# Editing an antibody against a bacterial Smr domain-containing protein

The target is a bacterial Smr domain-containing protein: MKLKLNVYPMIPDMDEKLAEIIQKAVDNRAKIVEIAYGEAADNVKKRILNFLRKKDICKLYSRLEKTDKGWGRIYVHFRWED

Our starting antibody Fv, numbered sequentially along each chain: VH: EVQLVQSGAEVKKPGASVKVSCKASGYTITDYMMYWVRQAPGQGLEWIGEINPELGITNFNEKFKSRATLTVDTSTSTAYLELSSLRSEDTAVYYCARGIISGYWGQGTLVTVSS VL: DIQMTQSPSSLSASVGDRVTITCKASQNVRARVAWFQQKPGKAPKGLIRSASNLMSGVPSRFSGSGSGTDFTLTISSLQPEDFATYYCQQWNSAAITFGQGTKVEIK

Predicted starting complex, target first:
């Protein structure tokens, strides 16, 4: 399962929406969450990364993939044991 | 808001089958996996299996794999557990729960298997 | 399957006591351990969702810790409403497993 959250250009309850999509990924054994921030300012990207680096959040996923070429996205990867 | 409402208690004889329903409201049933857990009287929790309601993909505890069937009817927002070839040790309260580490559980369905 | 072993199986404690329940996994489960409270005749209630993450509405006297194979649930000051059975659960593998439970009696 792949999940998406679009925060472009900036949503007012971003931290709550980020928490919801990460929890939804855990509940559904999703492999990837795509967070699209698009052409938003660098402060939006930085806020997403700061949220994902929180101790209680970073232990939920396995790695981050960041791409700023074209439309800005952050991919949150989850690993599930068989 | 989110509610999982299960069917009523059942009494069955050994060798019969039982089908427990779990009606979801307050969310779109295809958005979350549903899993099933049981608890024999005075005993702990035992995971039975899980279903992806969108794709119908299931995963089972090996103990139940040959006897358990999980289904979802998306038109009625209802998940089902069917357990066949019942034995007295299948006497338990059966729960549905939304998601792998759920804060939303059904109220439980007592299934009693006795001769 | 990953075995989850709780200790103790039961305990008696007084209101105000600090209570610690442990859970040991048979193999590395990272921080993917949840804790549940169950009162007689009720469905389980989630307390901790990933070793230490308190679920919404859970009193702050509950805390969790651990990673890898060794996990604890702590109640810092036991209240009368904390009489219940507590279960750990690993969700690291596809085959979800629970500890056998710890019954907490108030005395």
């Amino acid at each position: 399962m792949k999940l998406k959250l679009n925060v472009y250009p900036m949503i007012p309850d971003m931290d709550e929406k980020l928490a919801e999509i990460i929890q939804k990924a855990v509940d559904n054994r999703a492999k990837i969450v795509e967070i699209a921030y698009g052409e938003a300012a660098d402060n939006v990207k930085k806020r997403i990364l700061n949220f994902l680096r929180k101790k209680d959040i970073c232990k939920l996923y396995s790695r981050l993939e960041k791409t700023d070429k074209g439309w800005g996205r952050i991919y949150v990867h989850f690993r599930w044991e068989d | 808001e989110v509610q999982l409402v299960q069917s009523g208690a059942e009494v069955k004889k050994p060798g019969a089958s039982v089908k427990v329903s779990c009606k979801a409201s307050g969310y779109t049933i295809t958005d979350y996996m549903m899993y099933w857990v049981r608890q024999a009287p005075g005993q702990g929790l035992e995971w039975i299996g899980e279903i992806n309601p969108e794709l119908g993909i299931t995963n089972f505890n090996e103990k139940f794999k040959s006897r358990a069937t999980l289904t979802v009817d998306t038109s009625t927002s209802t998940a089902y557990l069917e357990l066949s070839s019942l034995r007295s040790e299948d006497t338990a309260v059966y729960y549905c729960a939304r998601g792998i580490i759920s804060g939303y559980w059904g109220q439980g369905t007592l299934v009693t298997v006795s001769s | 399957d990953i075995q989850m072993t709780q200790s103790p199986s039961s305990l008696s404690a007084s209101v105000g006591d600090r209570v610690t329940i442990t859970c040991k996994a048979s193999q590395n489960v990272r921080a993917r351990v949840a804790w549940f409270q169950q009162k007689p005749g009720k469905a389980p209630k989630g307390l901790i969702r990933s070793a230490s993450n308190l679920m919404s509405g859970v009193p702050s006297r509950f805390s969790g810790s651990g990673s890898g194979t060794d996990f604890t649930l702590t109640i810092s000051s036991l209240q009368p409403e904390d009489f219940a059975t507590y279960y750990c659960q690993q969700w690291n593998s596809a085959a979800i497993t629970f500890g056998q439970g710890t019954k907490v009696e108030i005395k």

The structures and binding effects we discuss all come from computation rather than measurement.

## Light-chain Val29 to Ile, Arg30 to Asn and Ala94 to Lys

The starting antibody is our first reference. In CDR-L1, Val29 has no steady contact, while Arg30 pairs with target Glu81 but sits near the like-charged Arg79. Ala94, in CDR-L3, makes backbone hydrogen bonds with target Arg29 and Glu81.

This design scores above the start and becomes the reference. Lys94 keeps those bonds and adds a salt bridge to target Asp82, while neither Ile29 nor Asn30 makes steady contact. The new bridge and the relieved repulsion may both help.

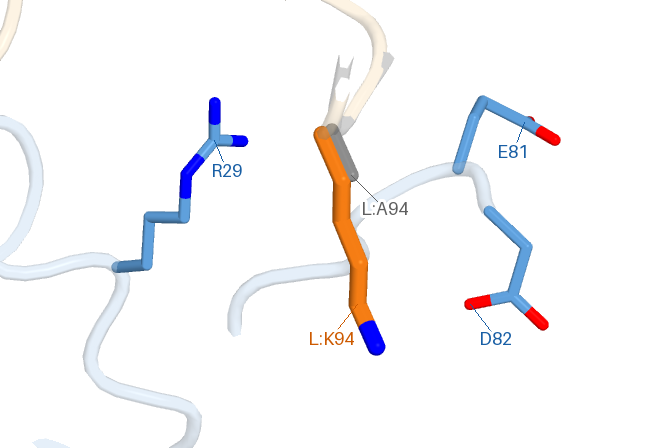
Light-chain Ala94 to Lys beside Arg29, Glu81 and Asp82, with the old side chain gray, the new one orange and target residues blue. Here and below, any dashes link polar atoms that lie close in one sampled model; only those that persist from model to model count as bonds in the text.

## Heavy-chain Asp31 to Gly and Tyr32 to Trp, light-chain Lys94 to Asn

In CDR-H1, Asp31 has a backbone hydrogen bond to target Asn28, and Tyr32 rests against Lys24, Asp27 and Asn28. Lys94 holds that new salt bridge.

The edits are predicted to weaken binding. No reliable pose emerges, so losing the charge near target Asp82 is only a possible cause.

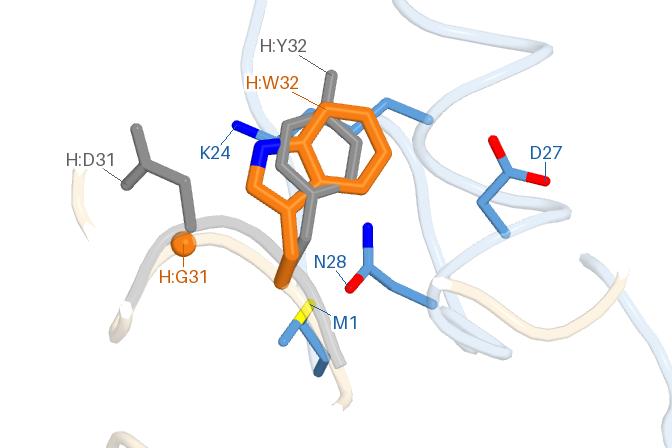
Heavy-chain Tyr32 to Trp and Asp31 to Gly near target Met1, Lys24, Asp27 and Asn28.

## Heavy-chain Met33 to Lys, light-chain Lys94 to Asn

Met33, in CDR-H1, lies against target Asn28 and makes a backbone hydrogen bond with it. Lys94 pairs with target Asp82.

We get a large predicted loss and an uncertain pose. Lysine at 33 may bring positive charge too near target Arg29, though the edits cannot be separated.

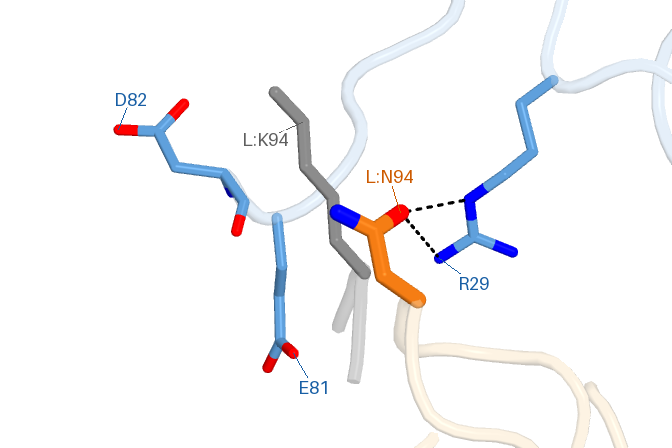
Light-chain Lys94 to Asn beside target Arg29, Glu81 and Asp82.

## Heavy-chain Met33 to Lys, light-chain Arg32 to Phe and Ser50 to Asn

Besides Met33's hold on target Asn28, two contacts are involved. Arg32, in CDR-L1, hydrogen-bonds to the target's Arg79 backbone and leans on Trp80. Ser50, in CDR-L2, has a backbone hydrogen bond to target Lys59.

The modelled interaction gets much weaker, with no dependable structure. Lys33 is again a suspect, and phenylalanine cannot supply arginine's hydrogen bond.

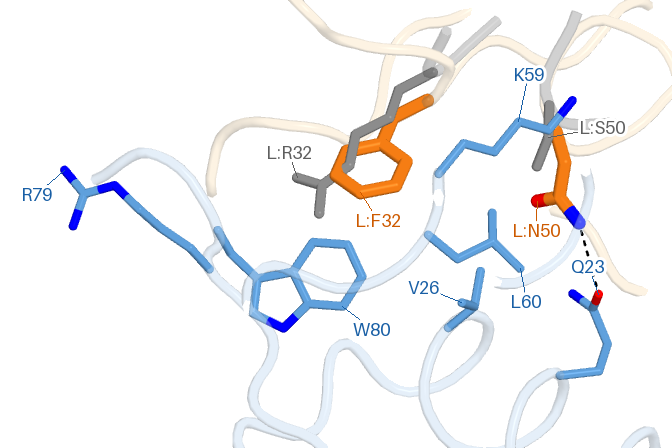
Light-chain Arg32 to Phe and Ser50 to Asn among target Gln23, Lys59, Leu60, Arg79 and Trp80.

## Heavy-chain Tyr32 to Arg, light-chain Ser50 to Asn

Tyr32 covers target Lys24, Asp27 and Asn28, and Ser50 bonds to target Lys59.

The design scores far below the reference, and its placement is unresolved. Perhaps trading an aromatic ring for positive charge beside target Lys24 is costly.

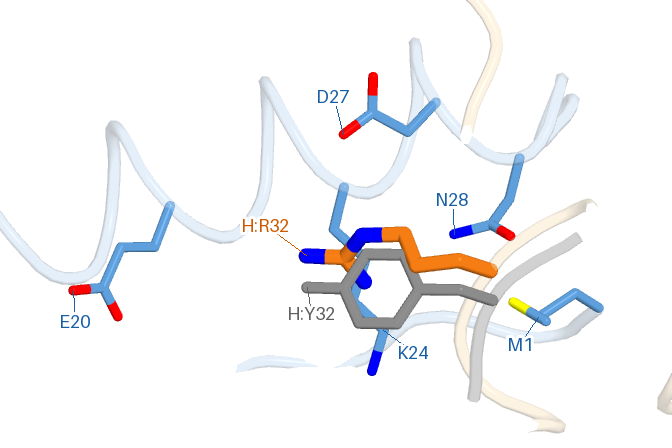
Heavy-chain Tyr32 to Arg, laid onto the reference pose near target Lys24, Asp27 and Asn28.

## Heavy-chain Asp31 to Glu and Ile100 to Val, light-chain Asn53 to Thr

Asp31 bonds to target Asn28. Ile100, in CDR-H3, nestles against target Val26, Asp27 and Arg29, while Asn53, in CDR-L2, hydrogen-bonds to target Asp56 and Lys59.

The predicted effect is about neutral, so the reference stays. Glu31 keeps the backbone bond, Val100 has no steady contact, and Thr53 only grazes target Asp56. Light-chain Ser50 loses its bond, but light-chain Ser93 now meets target Glu81, which may partly compensate.

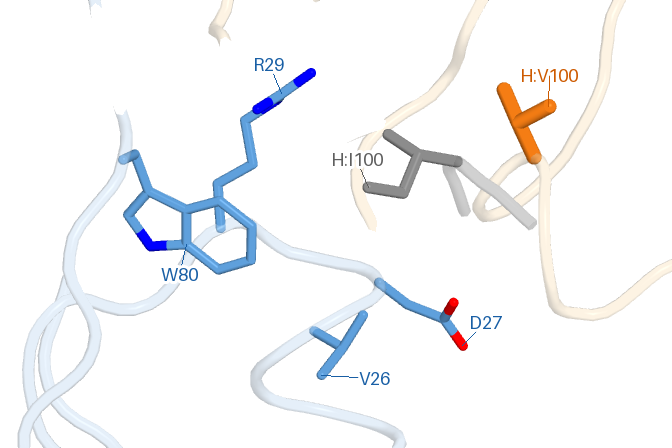
Heavy-chain Ile100 to Val near target Val26, Asp27, Arg29 and Trp80.

## Heavy-chain Met33 to Arg and Ile101 to Leu

Met33 contacts target Asn28, and Ile101, in CDR-H3, touches target Val26.

The result is a predicted loss, without a trustworthy pose. Like the lysine designs, this suggests that positive charge at 33 is unwelcome, although Leu101 may contribute.

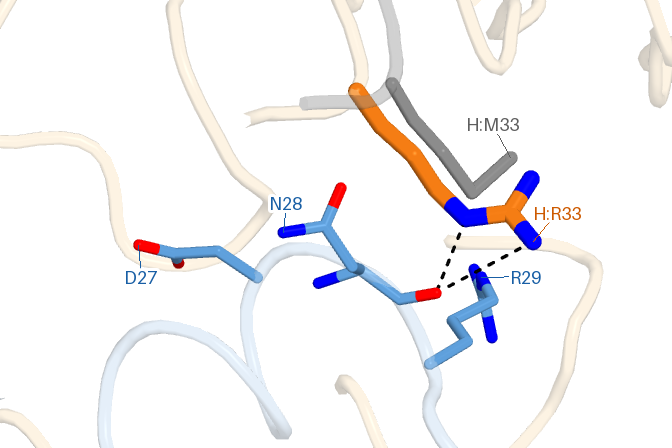
Heavy-chain Met33 to Arg beside target Asp27, Asn28 and Arg29.

## Heavy-chain Ile100 to Phe, light-chain Asn53 to Arg

Ile100 fits against target Val26, Asp27 and Arg29, and Asn53 bonds to target Asp56 and Lys59.

Binding is predicted to weaken sharply. With no firm pose, we can only guess that the ring crowds its site or that Arg53 repels target Lys59.

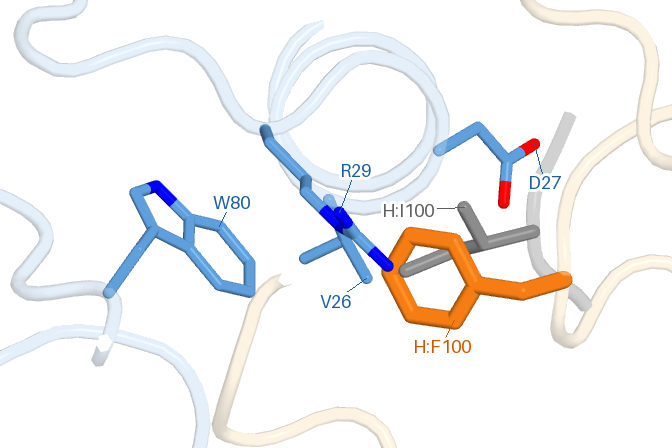
Heavy-chain Ile100 to Phe near target Val26, Asp27, Arg29 and Trp80.

## Heavy-chain Tyr32 to Gln, Glu50 to Asp and Ile100 to Tyr

Glu50, in CDR-H2, forms a salt bridge with target Arg29. Tyr32 and Ile100 both touch target Asp27 and its neighbours.

The predicted effect is strongly negative, and the pose is unreliable. Aspartate may be too short for the bridge, and again we have a ring at 100 and none at 32.

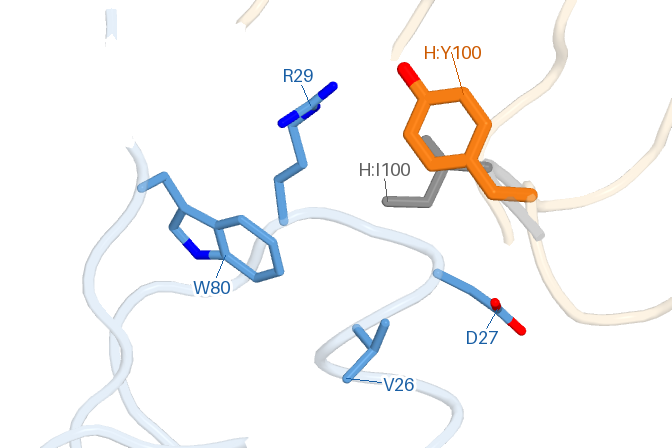
Heavy-chain Ile100 to Tyr, laid onto the reference pose near target Val26, Asp27, Arg29 and Trp80.

## Heavy-chain Glu50 to Tyr and Gly99 to Lys

Glu50 pairs with target Arg29, while Gly99, in CDR-H3, just brushes target Asp27.

This pair scores far below the reference and yields no convincing complex. Tyrosine cannot form the salt bridge, and lysine may not fit where glycine sat.

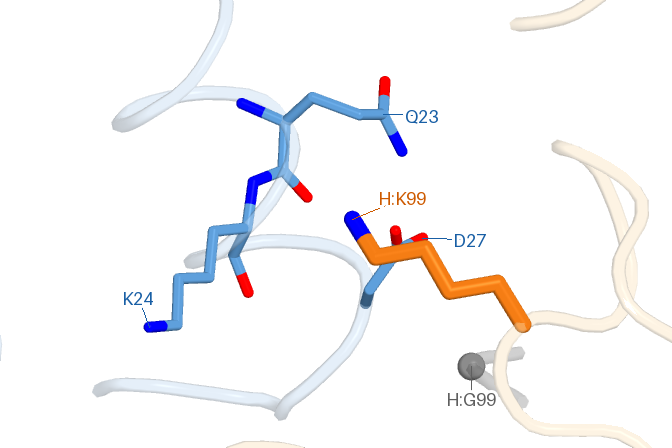
Heavy-chain Gly99 to Lys, laid onto the reference pose near target Gln23, Lys24 and Asp27.

## Heavy-chain Asp31 to Thr, light-chain Ser50 to Tyr

Both original residues make backbone hydrogen bonds, Asp31 with target Asn28 and Ser50 with target Lys59.

The modelled interaction gets weaker. Tyrosine might be too bulky here, but the pose is too uncertain to tell.

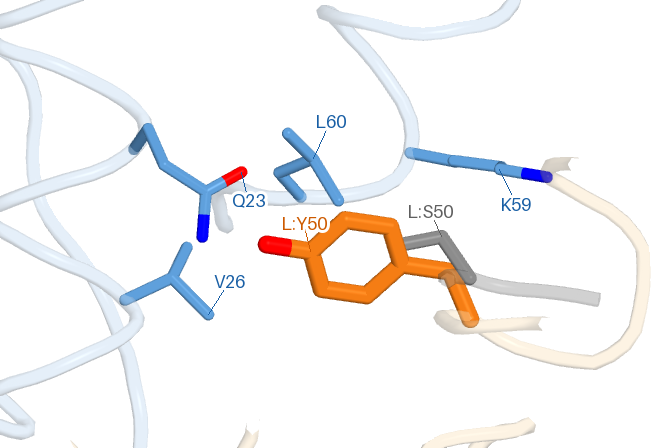
Light-chain Ser50 to Tyr near target Gln23, Val26, Lys59 and Leu60.

## Light-chain Arg32 to Lys, Ser52 to Trp and Ser93 to Asp

Arg32 engages target Arg79 and Trp80. Ser52, in CDR-L2, hydrogen-bonds to target Lys59, and Ser93, in CDR-L3, has a backbone bond to target Arg29.

We see a predicted loss and no settled pose. Lysine lacks arginine's flat head group, and Asp93 might repel target Glu81, but neither explanation is isolated.

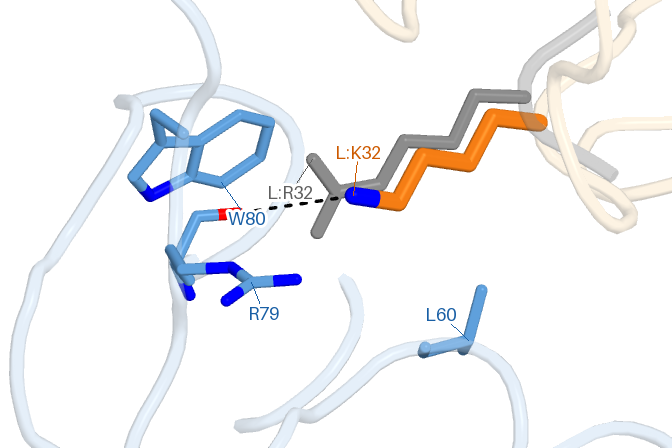
Light-chain Arg32 to Lys near target Leu60, Arg79 and Trp80.

## Heavy-chain Ile100 to Val, light-chain Ala31 to Ile and Trp91 to Tyr

Ile100 sits against target Val26, Asp27 and Arg29. Ala31, in CDR-L1, scarcely reaches target Lys59, and Trp91, in CDR-L3, contacts target Val26, Leu60 and Trp80.

These edits are predicted to strengthen binding, and the design becomes our reference. Val100 touches target Asp27 and Arg29 and shares a backbone bond with Asp27. Ile31 meets target Lys59, and Tyr91 keeps Trp80. Light-chain Arg49 gains a salt bridge to target Asp27, while light-chain Ser50 and Ser52 lose their bonds to Lys59. Smaller side chains at 100 and 91 may let the interface resettle, though valine's earlier design brought no gain.

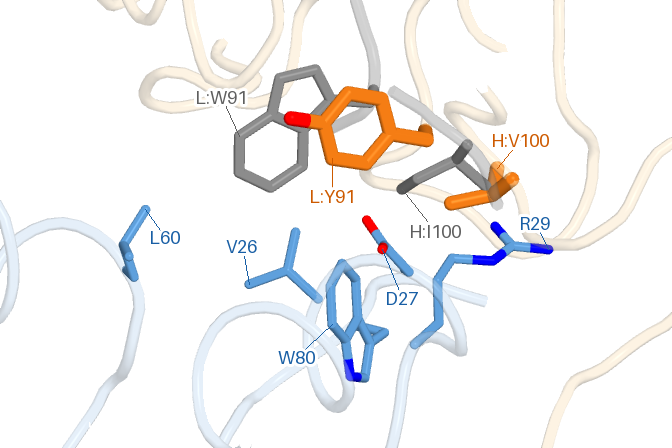
Heavy-chain Ile100 to Val and light-chain Trp91 to Tyr among target Val26, Asp27, Arg29, Leu60 and Trp80.

## Light-chain Asn92 to Arg and Lys94 to Arg

Both CDR-L3 residues bond to the target's Glu81 backbone. Lys94 also bonds to target Arg29 and now simply rests against Asp82.

The design scores below the reference. Arg94 reproduces lysine's contacts. Arg92 adds a salt bridge to target Glu81 but approaches target Arg79, and that repulsion may outweigh the bridge.

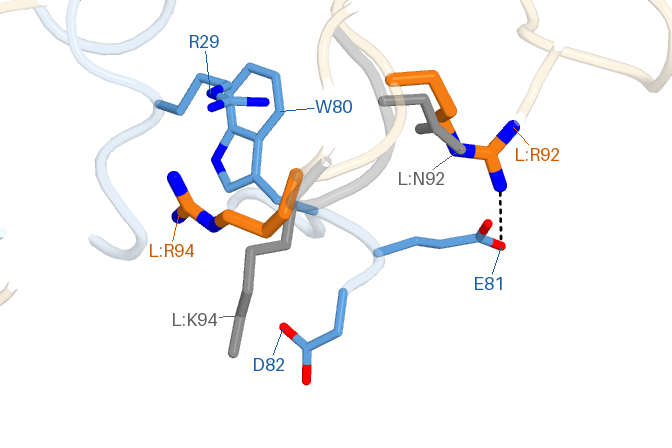
Light-chain Lys94 to Arg and Asn92 to Arg near target Arg29, Trp80, Glu81 and Asp82.

## Light-chain Ser50 to Asn and Ser52 to Asp

In the current reference, Ser50 only skims target Val26 and Leu60, and Ser52 has no lasting contact.

Here we get a large predicted gain and a new reference. Asn50 hydrogen-bonds to target Gln23 and lies against Leu60, while Asp52 forms a salt bridge with target Lys59. These contacts seem to outweigh losses elsewhere, including light-chain Arg49's bridge. Asn50's earlier poor showings may therefore reflect its companion edits.

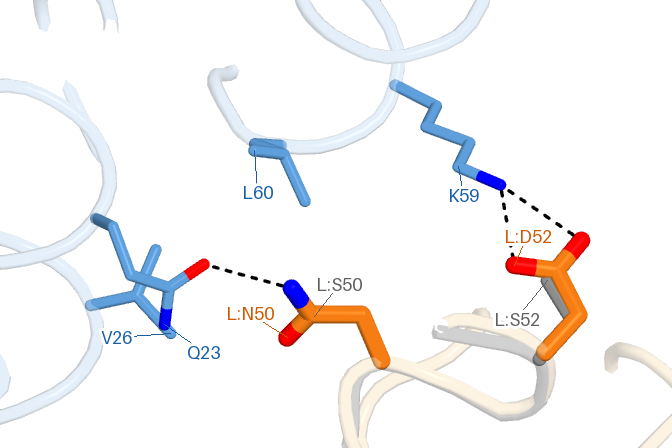
Light-chain Ser50 to Asn and Ser52 to Asp beside target Gln23, Val26, Lys59 and Leu60.

## Heavy-chain Tyr32 to Trp, light-chain Arg32 to Phe and Lys94 to Asn

Tyr32 now touches just target Lys24. Arg32 holds target Arg79 and Trp80, and Lys94 contacts target Arg29, Glu81 and Asp82.

The predicted effect is negative. Trp32 adds target Asp27 and Asn28, Phe32 meets Val26, Leu60 and Trp80, and Asn94 bonds to Arg29, Glu81 and Asp82. But the bond to target Arg79 disappears, as does heavy-chain Glu50's salt bridge, and extra packing apparently cannot replace them.

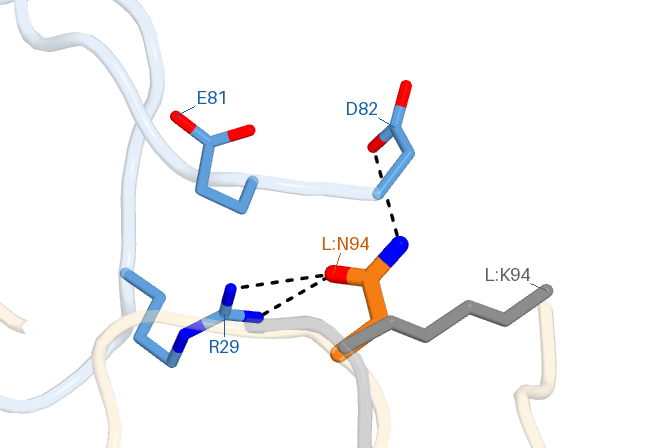
Light-chain Lys94 to Asn beside target Arg29, Glu81 and Asp82.

## Heavy-chain Asp31 to Gly and Tyr32 to Trp

Asp31 now makes only glancing contact with target Met1, Lys24 and Asn28, while Tyr32 rests on Lys24.

Predicted binding is essentially unchanged, and we keep the reference. Gly31 stays peripheral, and Trp32 again adds target Asp27 and Asn28, to no evident benefit. This points toward the light-chain edits as the cause of the previous loss.

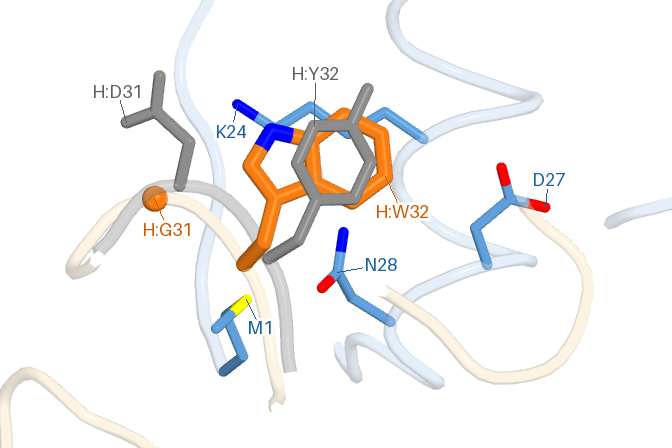
Heavy-chain Tyr32 to Trp and Asp31 to Gly near target Met1, Lys24, Asp27 and Asn28.

## Heavy-chain Asp31 to Gly, light-chain Arg32 to Phe and Lys94 to Asn

Asp31 is marginal, Arg32 engages target Arg79 and Trp80, and Lys94 spans target Arg29, Glu81 and Asp82.

The modelled interaction gets far weaker. Gly31 changes little. Phe32 again trades the Arg79 bond for hydrophobic packing, and Asn94 keeps only the backbone bond to target Glu81. The light-chain pair probably drives the loss, though we cannot divide it between them.

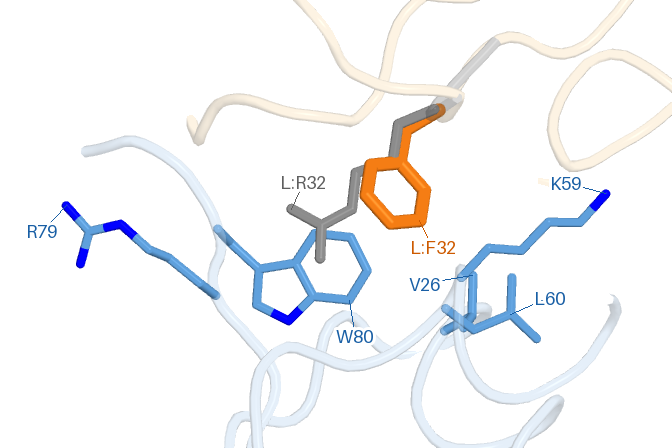
Light-chain Arg32 to Phe among target Val26, Lys59, Leu60, Arg79 and Trp80.

## What this target wants

Our best design carries heavy-chain Val100 and light-chain Ile29, Asn30, Ile31, Asn50, Asp52, Tyr91 and Lys94. It scores far above the start, with a confidently predicted interface: VH: EVQLVQSGAEVKKPGASVKVSCKASGYTITDYMMYWVRQAPGQGLEWIGEINPELGITNFNEKFKSRATLTVDTSTSTAYLELSSLRSEDTAVYYCARGVISGYWGQGTLVTVSS VL: DIQMTQSPSSLSASVGDRVTITCKASQNINIRVAWFQQKPGKAPKGLIRNADNLMSGVPSRFSGSGSGTDFTLTISSLQPEDFATYYCQQYNSKAITFGQGTKVEIK

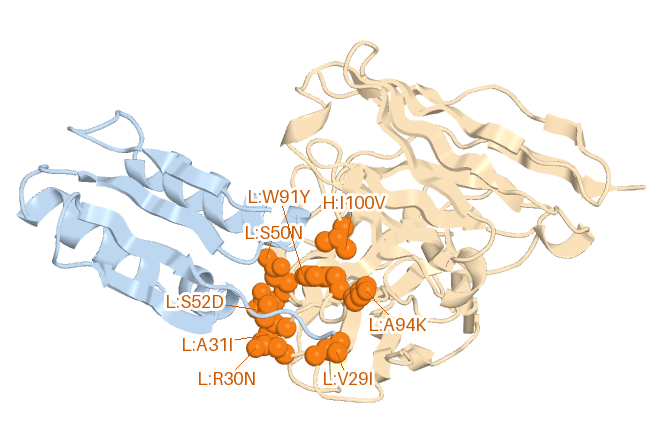
The final complex, with the target pale blue, the antibody pale orange and side chains that differ from the start as orange spheres.

Around target Lys24 and Asp27 through Arg29, the predictions favor four heavy-chain features: an aromatic ring at 32, uncharged methionine at 33, glutamate at 50 to pair with Arg29, and a compact aliphatic residue at 100.

On the light chain, they favor Asn50 and Asp52 together, facing target Gln23, Leu60 and Lys59. Arg32 holds target Arg79 and Trp80, while positions 92 to 94 make backbone bonds with target Arg29 and Glu81, placing Lys94 beside Asp82.

They disfavor positive charge at heavy-chain 32 or 33 or close to target Arg79, rings at heavy-chain 100, and replacing heavy-chain Glu50 or light-chain Arg32 and Lys94. Because the edits came in groups, each of these preferences remains an inference.